# Design review: a minibinder against a Nostocales DUF1257 protein

The starting design is a 73-residue minibinder that sets its first helix and fourth strand against a DUF1257 domain-containing protein from Nostocales.

Target sequence: MSHFSKIAVKFKDQSCLVEALQRLGFYPQVHEQPVNLYGWRGDKREEVAHIVVPRNQISRVSNDLGFWFNGTDYECLISDYDRHNGQALSGFGLGTQFILKLQLHYINLYLPKIASQIGGEVVETTTIGSFTTVRVSLPTQTIRR

Starting design: LKNLKGGSVIETWEVAGKPVKIRVSDENGKIYISFDYYPKRVPVDDFLIELLKFAQENNRDEFKITYKPVLEE

Computed backbone of the complex, before any changes:
């Protein structure tokens, strides 16, 4: 039986997280009250989440993918099968490649948002191999006061 | 982190109560901040906020953020 694991990646911004998942090709469900996740047999599990990617969007042997809001941030709940799936060569498994791509999309959505809040902007994003460089332009802090 | 003279240094910042290692480098008179991105225990949000605060506190009108995802669990 595949259990849920919490992975160490944490996110705070719901809209950026939902958009990042959408950029990966998923259609997450957002719930104000948490809902139970479902296992790969279609069985209701004890684990709950506020953002759910139903397992039929992932694979026939996957559990639901969940993001639980703990009062401070979203924690990712993923099946042990999908977490340890080293089948990156076969396309999008959820494993490590998913986690990295999710983080990259999240950063690309979140960083412009917070830079804009202080009067700055993201000027450039460049990806070379496995490295992504983000250039930001920020106003000098004290001159306007 | 000043006077790097074309080199780099690793600093440890406290983000959300946890240590995070940041590489600060000087490339042709510009200061660059880069980090190994580990998906452990530190919200991405808090980390990015601290990076922007660092840029503002050092009166930078432009800097480059480079991160290297690490495939570890």

On the binder's helix, V44, L48 and L52 cover a hydrophobic stretch of the target that includes I107, L111 and I114, while the binder's D45 and D46 meet the target loop around K12. Binder strand 4 pairs with the target strand that carries T132, V134 and V136.

All structures and binding outcomes here are predicted, not measured. Each mutant is built on the template, meaning the best design so far, and mutations are always in the binder.

## T66R

T66, on strand 4, only grazes target T132 and T133. For the T66R mutant, the predicted strength of binding grows, and it becomes the template. The arginine lies against target F131, and its long side chain may cover that ring as threonine cannot. The strand pairing also slips, so that binder F63 now partners target V134 in place of V136.

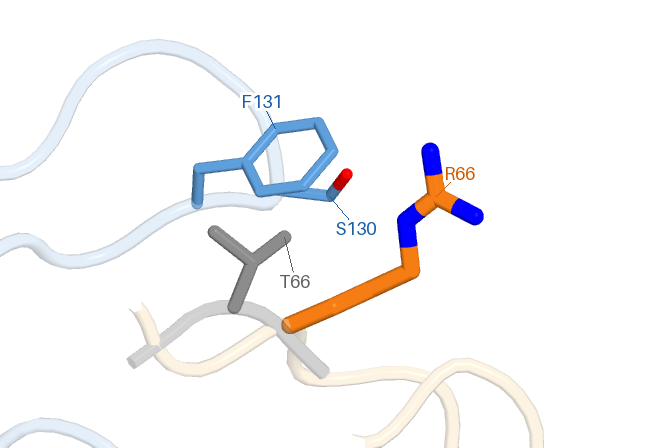
T66R near target S130 and F131, with the old side chain gray, the new one orange and target residues blue. Throughout, dashed lines are the polar contacts of just the one model drawn; the text goes by what most predictions agree on, which may be fewer bonds.

## R41V/E72N

Both positions are in loops: R41 brushes target A8 and K10, and E72 rests on A8. Against the template, R41V/E72N likely ties on binding and is not kept. V41 has no lasting contact, while N72 hydrogen-bonds to target R83. These peripheral contacts seem to matter little.

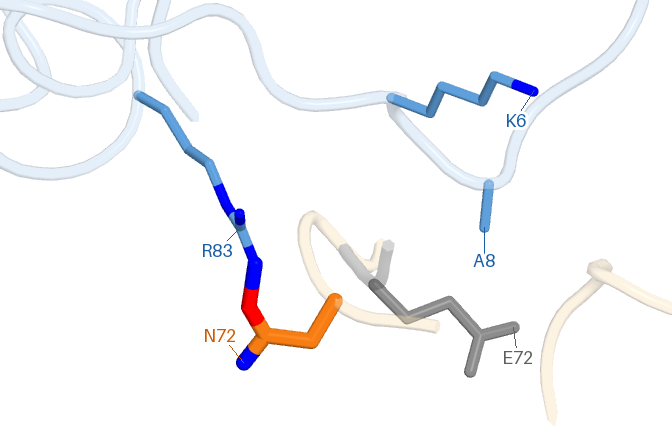
E72N with target K6, A8 and R83.

## L52F/D61R/F63W

L52 sits against target L111, I114 and A115. Loop residue D61 pairs its backbone with target V136, and F63 contacts target V134 and V136. With L52F/D61R/F63W in place, predicted binding is far weaker than for the template. No reliable complex emerges. The larger rings may crowd the interface, but their effects cannot be separated from the charge reversal.

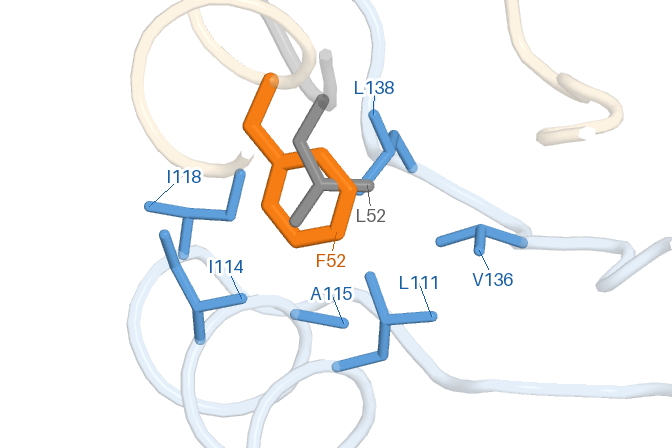
L52F with target L111, I114, A115, I118, V136 and L138.

## D61L/I65N

D61 and I65 make backbone hydrogen bonds to target V136 and T132, respectively. For this mutant, computed binding strength shrinks sharply. The binder docks differently, with L61 just reaching target T142 and N65 holding no stable contact. A polar side chain at 65 could unsettle the pairing strand, though D61L may also contribute.

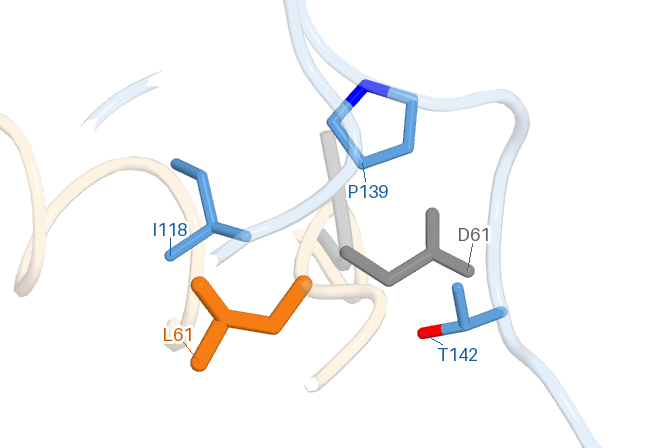
D61L with target I118, P139 and T142.

## Q56L/V70I

Q56, on the helix, hydrogen-bonds to target Q141 and the backbone of P139, while V70 on strand 4 skims target A8. Against the template, Q56L/V70I likely loses on binding. L56 meets target L138 and the I70 backbone bonds to target Q103, but the binder shifts and its pairing with target V134 and V136 breaks. The new contacts apparently do not repay the lost hydrogen bonds.

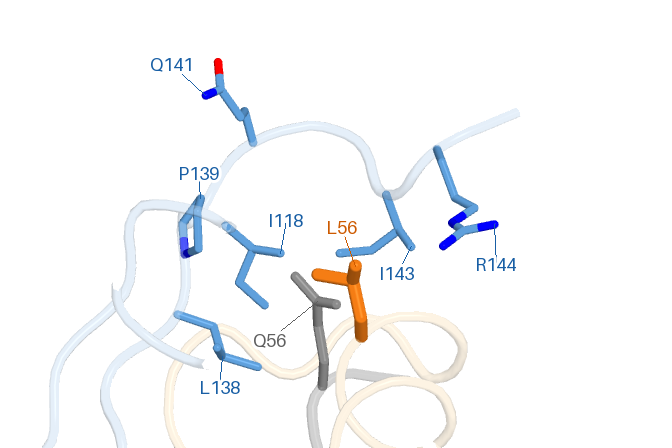
Q56L with nearby target residues, including L138, P139 and Q141.

## P43D/R66N

P43, just before the helix, nestles against target K10, K12 and D73, and R66 lies on target F131. With P43D/R66N in place, modelled binding is much weaker than for the template. D43 gains a salt bridge to K12 but sits near the negative D73, while N66 keeps F131 and bonds to target T133. Charge repulsion, lost proline rigidity and removal of the arginine are all plausible costs.

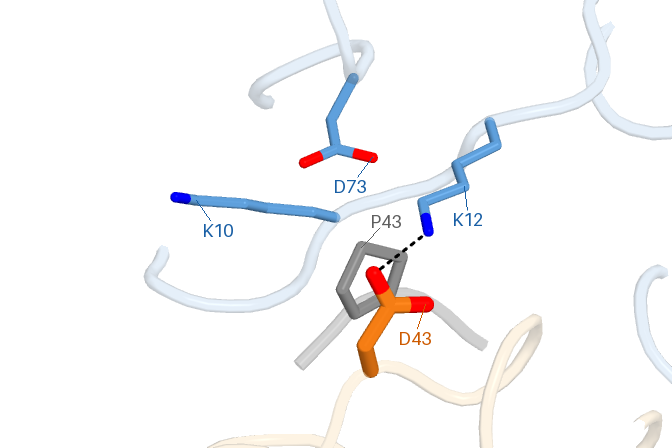
P43D with target K10, K12 and D73.

## L52F/Y67E/L71V

L52 contacts target L111, I114 and A115, Y67 on strand 4 touches target I107, and loop residue L71 meets target I7 and R83. For this mutant, predicted binding strength falls steeply. F52 reaches further, to target I118, V136 and L138, and E67 meets target L104 and pairs with S130. However, V71 loses steady contact and binder L48 comes off L111. The phenylalanine may gain surface at its neighbours' expense, although it is not tested alone.

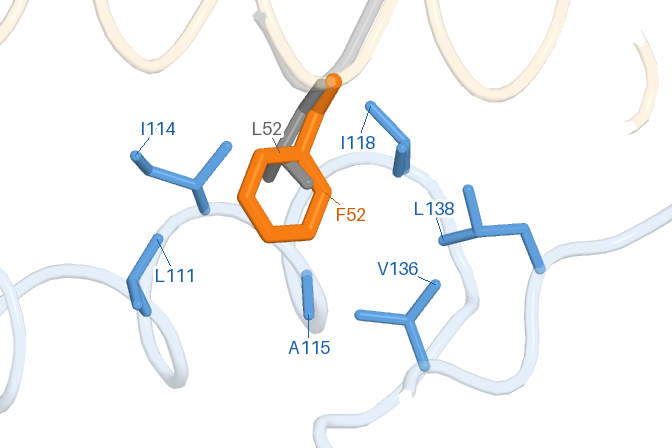
L52F among target L111, I114, A115, I118, V136 and L138.

## P43W/E62Q/P69M

P43 rests on target K10, K12 and D73. On strand 4, E62 touches target T133, and P69 grazes target I99 and Q103. Against the template, P43W/E62Q/P69M likely loses heavily on binding. The binder cannot be placed with confidence, so a poor fit for tryptophan beside the target loop is only a guess.

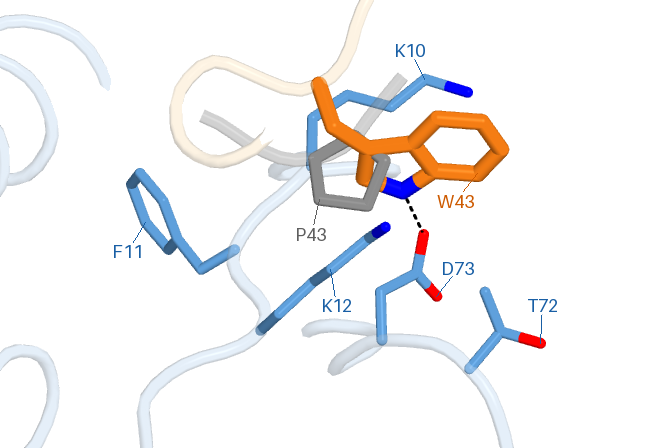
P43W with target K10, F11, K12, T72 and D73.

## R41N

R41 makes only glancing contact with target A8 and K10. With R41N in place, expected binding is about the same as for the template, which stays unchanged. N41 pairs its backbone with A8 and leans on K10. Hydrogen bonds in an exposed loop may do little more than replace those made with water.

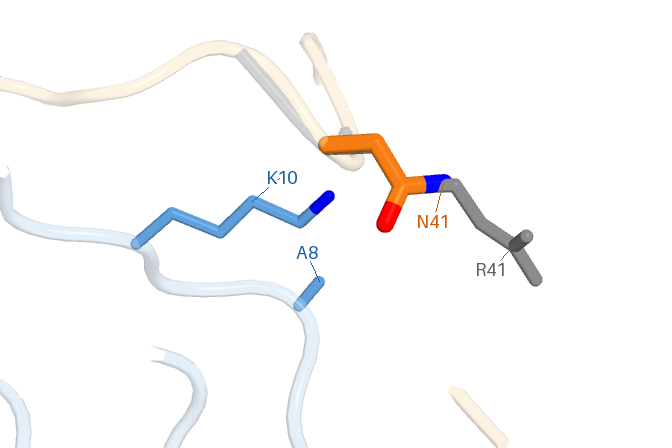
R41N with target A8 and K10.

## A55F/I65Y/V70E

A55, on the helix, lightly touches target L138, I65 pairs with target T132, and V70 skims target A8. For this mutant, computed binding strength drops greatly. There is no dependable structure to explain it, though the added aromatic rings may overfill the space where helix and strand meet the target.

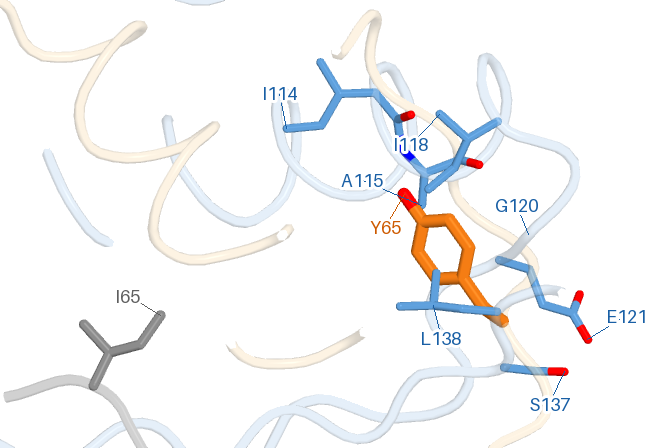
I65Y overlaid on the template's pose, near target I114, A115, I118 and L138.

## P43N/Q56R

P43 lies against target K10, K12 and D73, and Q56 bonds to target P139 and Q141. Against the template, P43N/Q56R likely loses on binding by a wide margin. N43 hydrogen-bonds to D73 and the K10 backbone, R56 rests on target I118 and Q141, and the strand pairing changes register. The new bonds may not make up for proline's rigidity or glutamine's lost bonds.

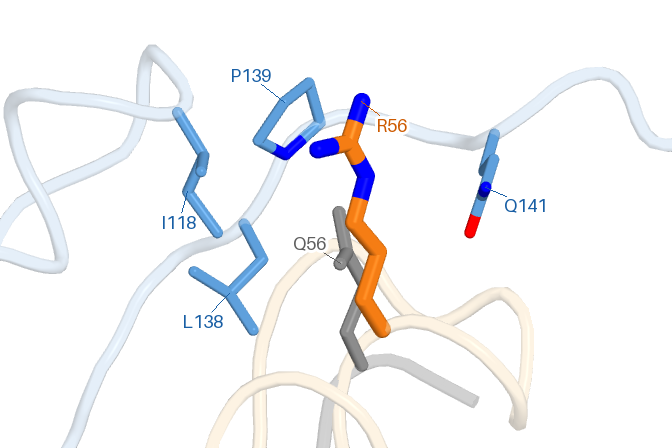
Q56R with target I118, L138, P139 and Q141.

## D46Y/F63L/P69N

D46 forms a salt bridge with target K12, F63 covers target V134 and V136, and P69 brushes target I99 and Q103. With D46Y/F63L/P69N in place, predicted binding is weaker than for the template. In a shifted pose, L63 pairs with V136, and N69 pairs with target S130 and touches L104. Y46 still meets K12 but carries no charge, and binder P43 and V44 lose contacts with that loop, which may explain the decline.

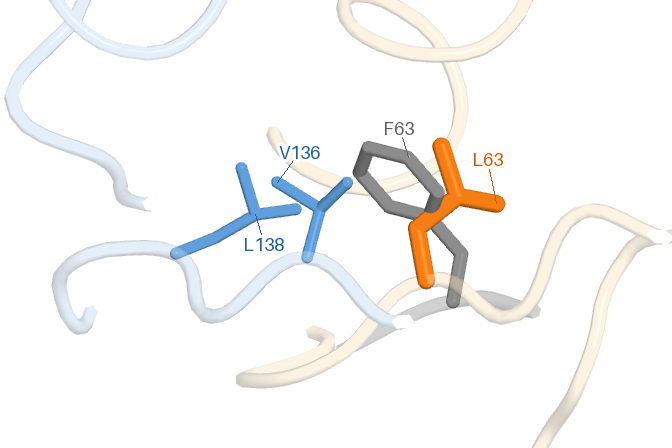
F63L with target V136 and L138.

## D45S/Q56E/E62D

D45 hydrogen-bonds to target Y106 and to the backbone of target K12 and D13. Q56 bonds to target P139 and Q141, and E62 touches target T133. For this mutant, modelled binding strength shrinks severely, and no trustworthy pose remains. Serine may be too short for the aspartate's network, but the other mutations could share the blame.

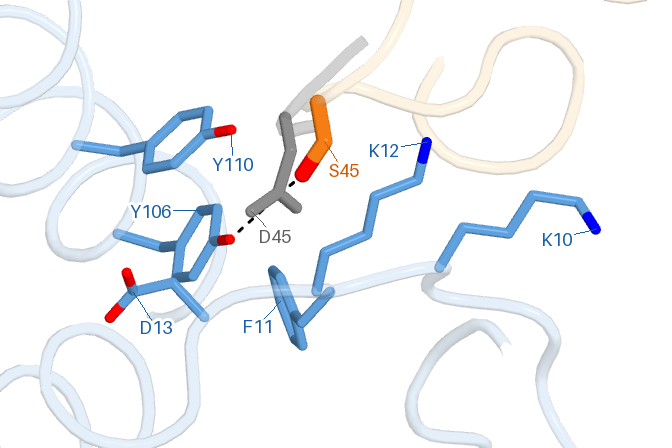
D45S with the target's K10 to D13 loop, Y106 and Y110.

## R41K/D45T

R41 grazes target A8 and K10, while D45 links the target's K12 loop to its helix at Y106 and Y110. Against the template, R41K/D45T likely loses badly on binding, with no reliable placement of the binder. Since position 41 tolerates other replacements, the uncharged, branched threonine is the likelier cause, though it is not isolated here.

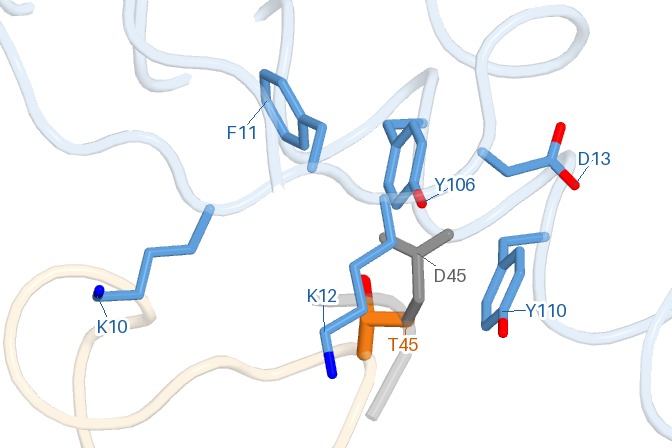
D45T with the target's K10 to D13 loop, Y106 and Y110.

## R60L/Y67S

R60, in the loop before strand 4, just reaches target V136, and Y67 leans on target I107. With R60L/Y67S in place, predicted binding is stronger than for the template, and both mutations join T66R in the new one. L60 remains marginal, while S67 pairs its backbone with target S130. Binder Y32 and P69 pick up target F131 and T96, respectively. The strand may settle more closely, but neither mutation can be credited alone.

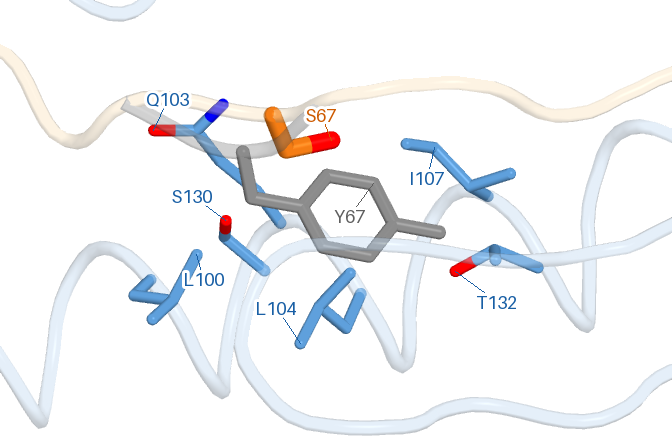
Y67S with nearby target residues, including I107, S130 and T132.

## D45Q

D45 still bonds to target Y106 and the backbone of K12 and D13. For the D45Q mutant, expected binding strength falls a long way. Q45 bonds to the backbone of target K10 instead, and binder V44 loses its own pairing with K10. This single mutation isolates the position and suggests that the site needs aspartate's short reach, its charge, or both.

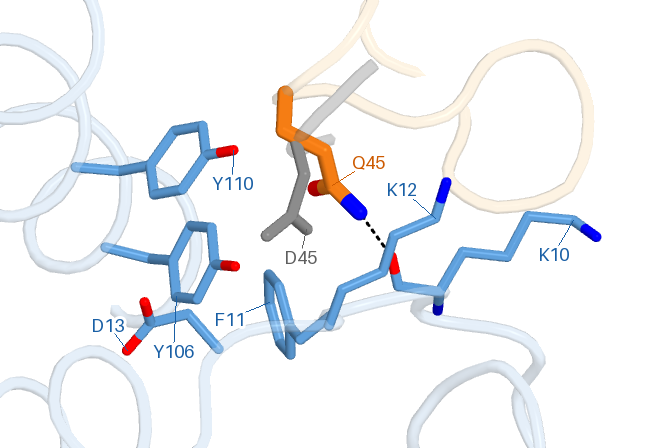
D45Q with the target's K10 to D13 loop, Y106 and Y110.

## D61T/S67Y/P69I

D61 and S67 pair with the backbone of target V136 and S130, respectively, and P69 rests on target T96 and L100. Against the template, D61T/S67Y/P69I likely wins on binding by a wide margin and is carried forward. The binder shifts, and strand 4 returns to its starting register. T61 pairs with target L138, Y67 pairs with target T132 and covers I107, and I69 fits against target L100, Q103 and L104. Isoleucine offers more hydrophobic surface than proline and, like threonine, suits an extended backbone. That may underlie the gain, which belongs to the mutations as a set.

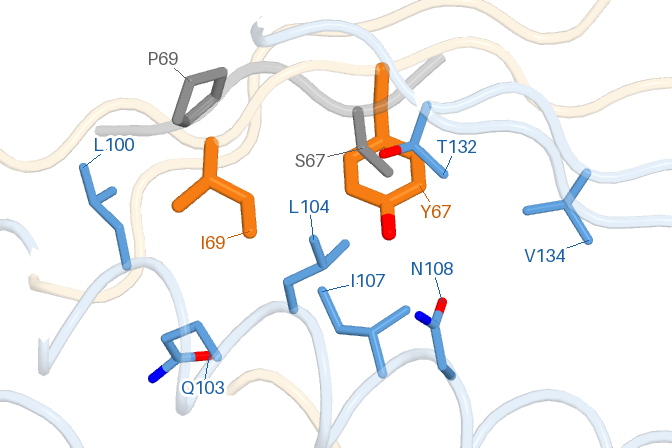
S67Y and P69I with target residues including L100, Q103, L104, I107 and T132.

## The final design: R60L/D61T/T66R/P69I

The best design of the series is predicted to bind far more strongly than the start, with a confidently modelled interface. Position 67 is again tyrosine.

Final sequence: LKNLKGGSVIETWEVAGKPVKIRVSDENGKIYISFDYYPKRVPVDDFLIELLKFAQENNLTEFKIRYKIVLEE

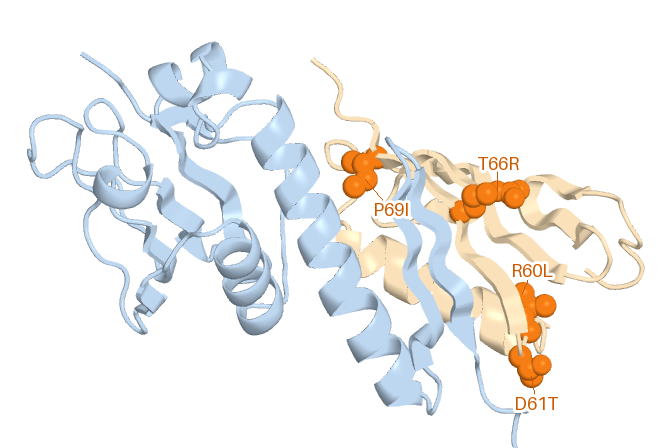
The final complex, with the target pale blue, the binder pale orange and side chains that differ from the start as orange spheres.

## What this target wants

The predictions favor aspartate at binder position 45, tying the target's K12 loop to Y106. Glutamine alone is very costly there, and mutants carrying serine or threonine also fare much worse. Beside it, the best design keeps the salt bridge from binder D46 to target K12.

They also favor medium-sized aliphatic residues, binder V44, L48 and L52, along the target helix from Y106 to I118. Strand 4 should pair with the target's edge strand while presenting hydrophobic side chains, as F63, I65, Y67 and I69 do. Arginine at 66 is the only mutation that improves predicted binding when tried alone, although it is not among the final design's main contacts. Position 67 appears to depend on context, since both serine and tyrosine occur in improved mutants, and position 41 is tolerant.

The predictions argue against replacing binder P43 or Q56, making position 65 polar, or adding larger aromatics at 52, 55, 63 or 65, though these cautions all come from combined mutations. Extra contacts seem to be worth little when they disturb the D45 network or the fit of helix and strand together.